# Designing a nanobody against a TfoX N-terminal domain protein

The target is a TfoX N-terminal domain-containing protein from Dietzia: MAGDEALKAASRALAVSLPEDLLPVDIRTRAMFGGYMVYATVLDAPDEDFVSNPDRERGVAVINDGHLFLKQKSELDDRVGEIAELAPMYPGGANMWRVDAAHLDPVSDVLRELIVDMWRIEPKKKPRKPRTPRKPREK

The starting nanobody, numbered sequentially rather than by an antibody scheme: EVKLVESGGGLVQPGGSLRLSCAASGSIFGSFNMGWYRQTPGKQRDLVADISINGNTNYGDSVKGRFTISRDNTKNTVYLQMNSLKPEDTAVYYCYGFLSISNTYWGQGTQVTVSS

A model of the two together, with the target as the first chain:
């Protein structure tokens, strides 16, 4: 209980510093559950991905308890594992890559590159197929 | 697939109360962190209140002391009790569910209008 407010303050401090520290990657954060969702937009990315995803903004990380967590991706896990270790974001949660503090003060070039690559490999949503009605036609 | 369905929005006079509900369908409600955000035209969605799977709550500064979030895992539902409503609370209120970065869900929103 006593450390809970300190952990929230650490998360807020990281949420404030990351947008400046990750430039030129455009970072937006959103408060959630005492932490922050981290969204990225990469301005120099190929326009092909921009055309198919007009928002261009993608969720790439979460801040919780003063730590930055990245999702597991088979394409990046070997590289992320050099600067992070697997840990649950909260008790009972799935493991994510908790980034080593040495890469957050200041943000390392390796981490910045991994955020860009994480953004690039987020899967494009498939076009939704029209749903076939489940109920039989009447009459 | 998980769906979030909000209800309880509407028109209310200043000083009044409303209770929003968000029912989650699907197999794993008890694993979700759940919350409420609100949005006015031209602005980003702002946190109103959220509640973790452990029952820990957080509130936006403008609603502290007036709004209360709760959850009922037996009904797969999260509630937002909104008291002492002000015109500034007028917005579309969205239910939000979080399981992981790749498993987040938004409801379609319910309008709350606080006006004389």

Every structure and outcome here is a computed prediction, and no binding was measured.

## 1. I51→F and F98→W

Predicted affinity fell with I51→F and F98→W, so the starting nanobody remained the working design. In the binder's CDR3, F98 had nestled among the target's M32, F33, V62 and M89, while I51 in CDR2 only grazed target F33. The variant could not be placed reliably. Tryptophan may be too large for that hydrophobic patch, though either substitution could be responsible.

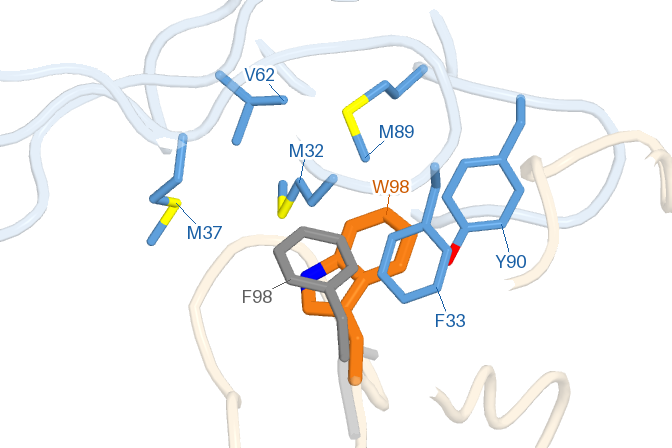
F98→W laid onto the earlier pose near target M32, F33, V62 and M89, with the old side chain gray, the new one orange and target residues blue. Dashes in these pictures mark polar contacts in a single prediction; the discussion ignores those that don't recur across predictions.

## 2. N33→E and M34→W

The modelled effect of N33→E and M34→W on binding was strongly negative. In CDR1, the binder's N33 had rested against target F33, which M34 hardly reached. No convincing complex emerged. A charge beside an aromatic ring could be costly, as could tryptophan at a position that usually points into the nanobody's core.

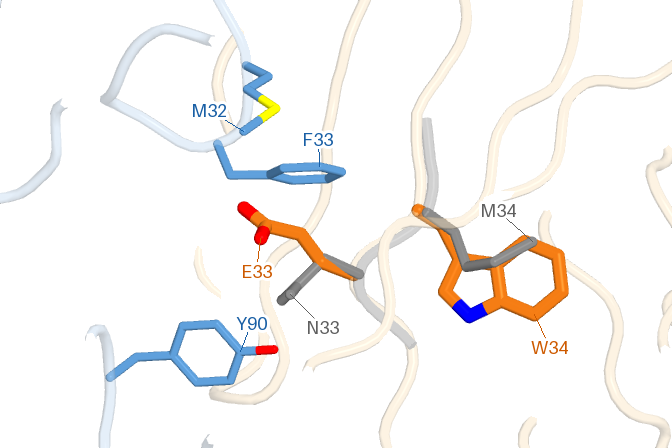
N33→E and M34→W laid onto the earlier pose, with target M32, F33 and Y90.

## 3. I51→V and F98→L

Against the working design, I51→V with F98→L was predicted to be far worse. Both side chains shrank, and the binding mode became uncertain. Leucine is hydrophobic but lacks the broad ring that met target M32, F33, V62 and M89. Losing that ring is a plausible cause, although the smaller residue at binder position 51 may also have mattered.

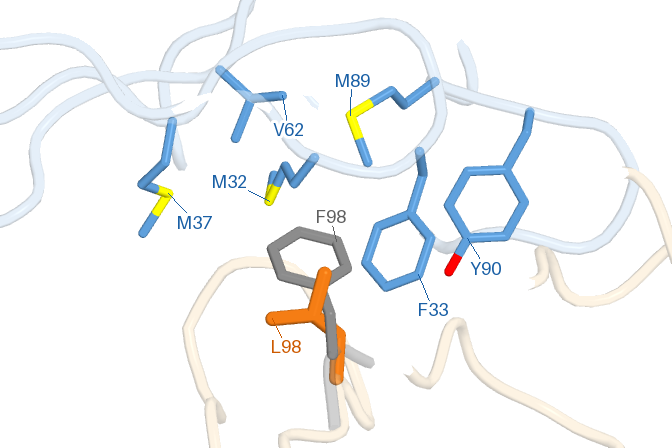
F98→L laid onto the earlier pose, with target M32, F33, V62 and M89.

## 4. N58→R and L99→V

Expected affinity dropped with N58→R and L99→V. The binder's N58, in CDR2, had hydrogen-bonded to K8 on a target helix, and the backbone of L99 to target Y90. The new pose was unreliable. Arginine would bring a positive charge up to a lysine, and branched valine might alter the CDR3 backbone.

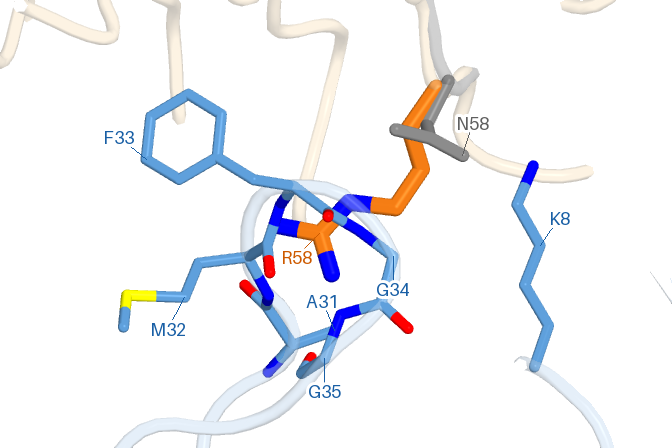
N58→R laid onto the earlier pose, with target K8 and the stretch from A31 to G35.

## 5. N33→F and F98→L

N33→F and F98→L had a large negative effect on predicted binding. The binder's N33 and F98 had both touched target F33, and the variant found no dependable position. Adding a ring in CDR1 apparently did not make up for removing one from CDR3, and it may have crowded the site.

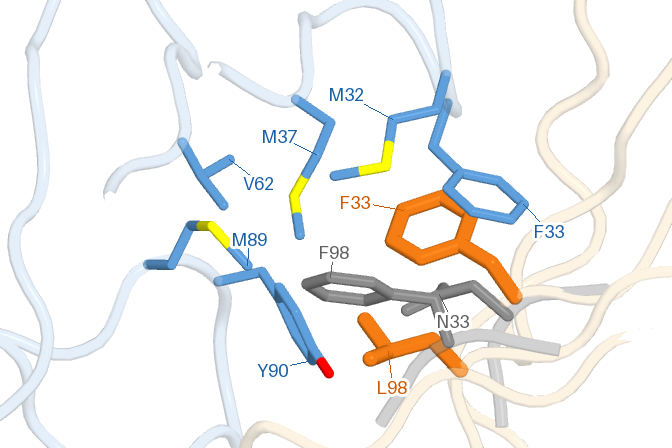
N33→F and F98→L laid onto the earlier pose, with target M32, F33, M89 and Y90.

## 6. D50→E and S52→L

The computed comparison put D50→E with S52→L far behind the working design. In CDR2, D50 had lain against target F33 and hydrogen-bonded to its backbone, while S52 just brushed that residue. No clear pose remained. Glutamate keeps the charge, but its extra carbon could misplace the hydrogen bond, and leucine demands much more room than serine.

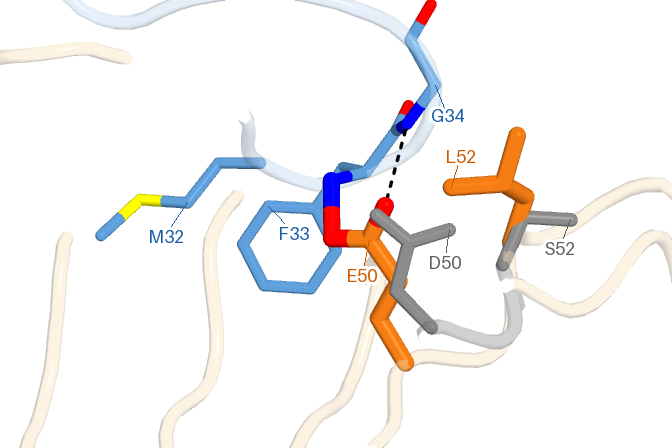
D50→E and S52→L beside target M32, F33 and G34.

## 7. N54→D and T104→E

Predicted affinity improved greatly with N54→D and T104→E, and both entered the working design. In CDR3, T104 had made only a glancing contact with target M37, whereas E104 formed a salt bridge with R30 on a target strand. The pose shifted, bringing the binder's framework residue L47 against target A31.

Position 54, in CDR2, had no lasting target contact before or after. The salt bridge is therefore the likelier explanation, although the two substitutions were never separated.

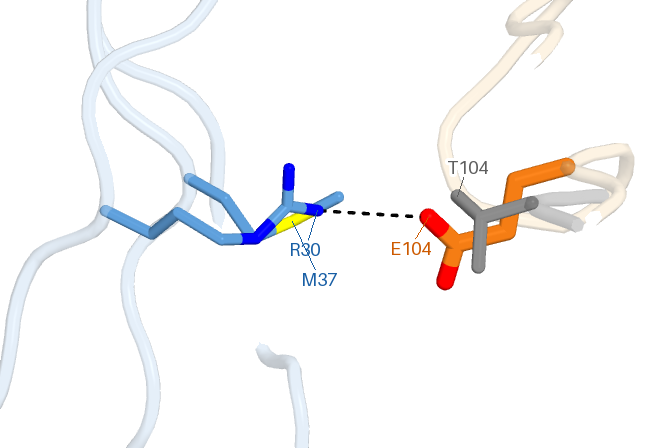
T104→E with target R30 and M37.

## 8. N33→I and D50→W

The modelled effect of N33→I and D50→W on binding was sharply negative. Both original binder residues had touched target F33, and the variant could not be docked with confidence. Tryptophan cannot accept the hydrogen bond that aspartate probably took from the target backbone, and two bulkier side chains may have left too little space for the target's loop.

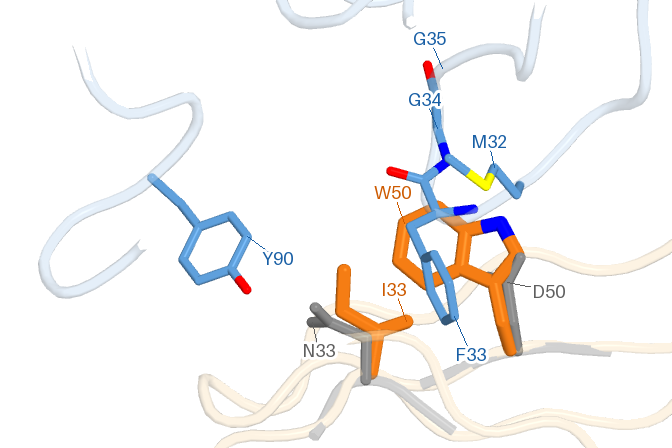
N33→I and D50→W laid onto the earlier pose, with target M32, F33, G34 and Y90.

## 9. Y96→F and F98→L

Relative to the working design, Y96→F with F98→L was predicted to bind worse. The complex still formed, in a shifted pose. In CDR3, Y96 had hydrogen-bonded to target R30 and leaned on both R30 and F33. Without the hydroxyl, F96 kept only the F33 contact.

L98 still met target M32 and F33 but lost the reach to M37 and M89 that F98 had in the working design. The binder's I101 also left target A61. Both substitutions thinned the interface, so they may share the cost.

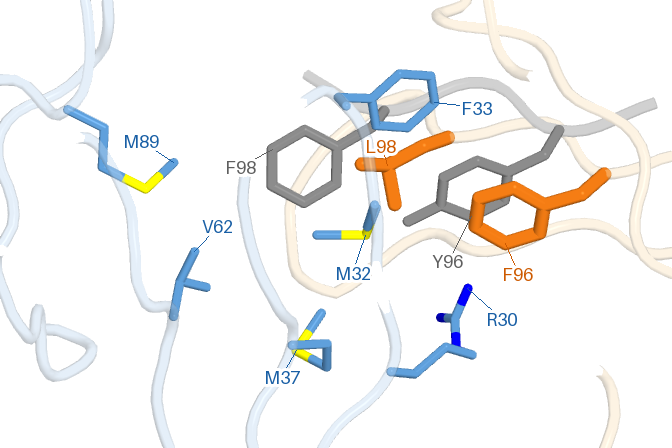
Y96→F and F98→L with target R30, M32, F33, M37 and M89.

## 10. M34→V and D50→V

Expected affinity fell steeply with M34→V and D50→V, and no trustworthy pose was found. The binder's M34 had been marginal to the interface, but D50 had held the backbone of target F33. Valine is compact, yet its side chain cannot hydrogen-bond, which suggests that position 50 needs more than modest size. An effect of M34→V on the fold is also possible.

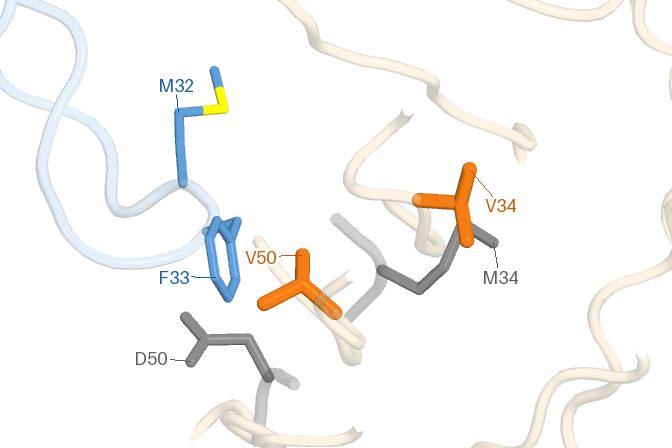
M34→V and D50→V near target M32 and F33.

## 11. D50→V and S102→E

D50→V and S102→E had a strongly negative effect on computed binding. In the working design, S102 of CDR3 only skimmed target K71, so an acid there might have found a partner. However, D50→V again removed the side chain that bonded to target F33's backbone. With the pose unresolved, this design said little about glutamate itself.

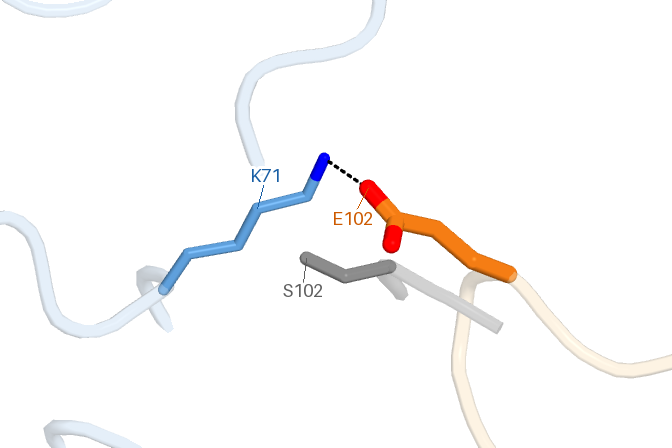
S102→E beside target K71.

## 12. I28→S and N33→P

I28→S with N33→P was predicted to outperform the working design, and both CDR1 substitutions were kept. Position 28 stayed clear of the target, while P33 touched target F33 just as asparagine had. As the pose shifted, the binder's I101 reached target G59, S102 hydrogen-bonded to K71, and E104 met M37. Framework residue Q44 lost its contact with target R28.

Proline's compact, rigid ring may suit this spot better than glutamate, phenylalanine or isoleucine. The new contacts arose elsewhere, though, and cannot be assigned to either substitution.

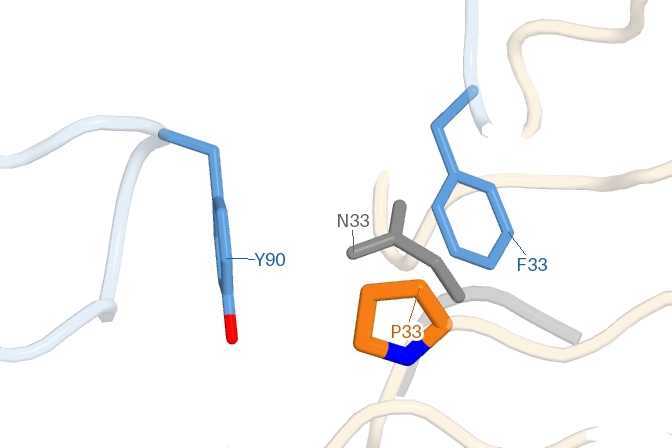
N33→P with target F33 and Y90.

## 13. Y96→R and I101→V

Predicted affinity was badly compromised by Y96→R and I101→V, and the binder's placement became unclear. Arginine replaced a tyrosine that had hydrogen-bonded to target R30, potentially setting two positive charges together. In CDR3, I101 had fitted among target M37, G59, V60, A61, V62, K71 and M96. Valine, one carbon smaller, might underfill that largely nonpolar pocket.

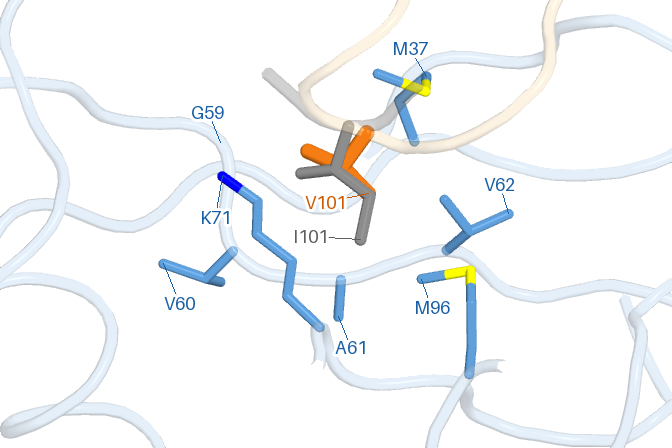
I101→V with target M37, G59 through V62, K71 and M96.

## 14. S52→V and S102→D

The modelled effect of S52→V and S102→D on binding was positive, and both joined the working design. S52 had by now no consistent target contact, but in the shifted pose V52 settled against target F33.

The binder's S102 had hydrogen-bonded to target K71 and E122. D102 instead formed salt bridges with K71 and K73 and lay against P123. An acid suits those two loop lysines, just as valine suits an aromatic ring, so both substitutions may have helped.

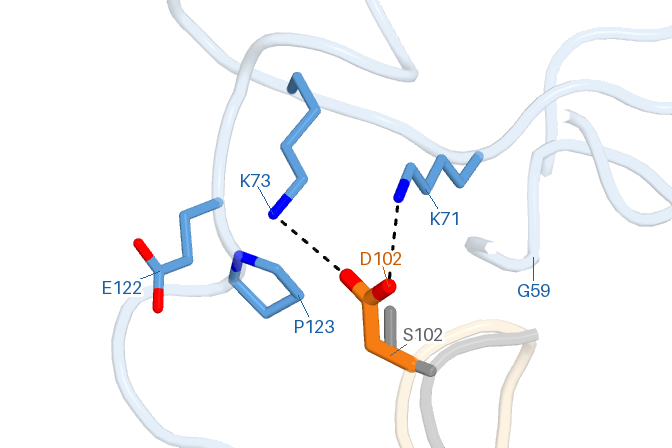
S102→D with target K71, K73, E122 and P123.

## 15. D50→E and V52→L

Compared with the working design, D50→E with V52→L was predicted to be much worse. Each added one carbon to a binder side chain touching target F33, and the complex lost its defined pose. The same glutamate and leucine had fared poorly in design 6. Space here appears tight, although neither residue was tried without the other.

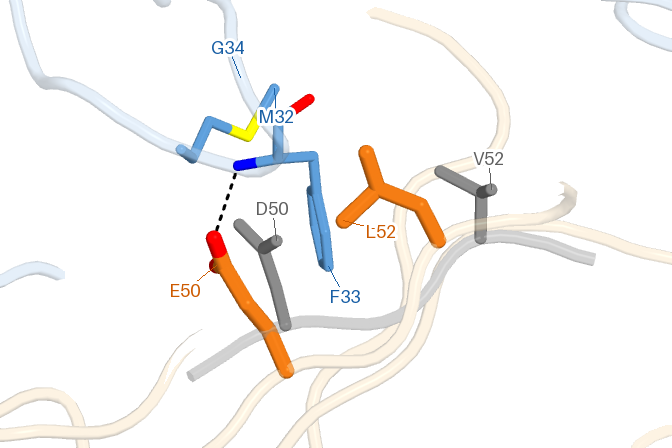
D50→E and V52→L beside target M32, F33 and G34.

## 16. N58→M and D102→I

Expected affinity dropped sharply with N58→M and D102→I, and no credible pose was obtained. The binder's N58 had hydrogen-bonded to target K8, and D102 had paired with K71 and K73. Nonpolar replacements would leave all three lysines without those partners, which probably explains the loss.

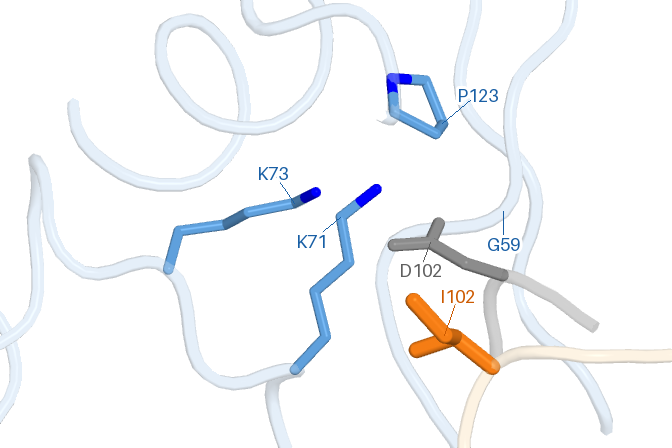
D102→I laid onto the earlier pose, with target K71, K73 and P123.

## The final design

Design 14 was the best overall, with a confidently modelled interface and far better predicted binding than the start. It carried I28→S, N33→P, S52→V, N54→D, S102→D and T104→E.

Its sequence: EVKLVESGGGLVQPGGSLRLSCAASGSSFGSFPMGWYRQTPGKQRDLVADIVIDGNTNYGDSVKGRFTISRDNTKNTVYLQMNSLKPEDTAVYYCYGFLSIDNEYWGQGTQVTVSS

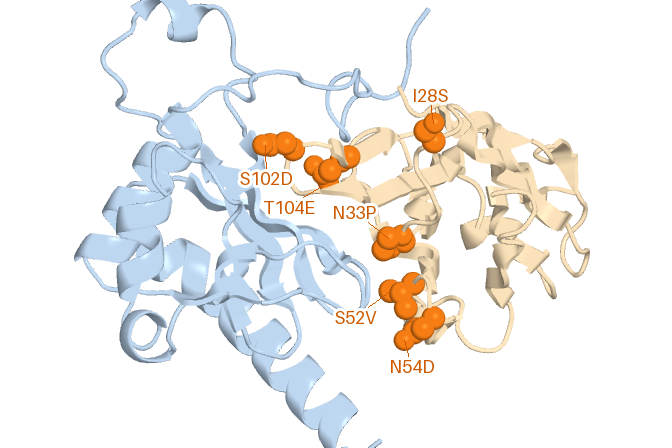
The whole final complex, with the target pale blue, the binder pale orange and the side chains that differ from the start as orange spheres.

## What this target wants

The predictions favor a close fit around the target's F33. The binder supplied it with compact P33 and V52, aromatic Y96 and F98, and D50 hydrogen-bonding to the target backbone. F98 also covered target M32, V62 and M89, while I101 filled the pocket by target M37, G59 through V62 and M96.

They also favor acidic or polar partners for the target's positive charges. Binder E104 paired with R30 and hydrogen-bonded to Y39, with Y37, Y96 and W106 also gathered around R30. Binder D102 bridged K71 and K73, and N58 met K8.

The changes to avoid, by these predictions, are replacing the binder's D50 or F98, shrinking I101, removing the Y96 hydroxyl, crowding positions 33 and 52, and putting basic or nonpolar residues in place of those polar partners. Every design with a substitution at 50 or 98 fell behind, but all substitutions came in pairs, so each single-position rule remains an inference.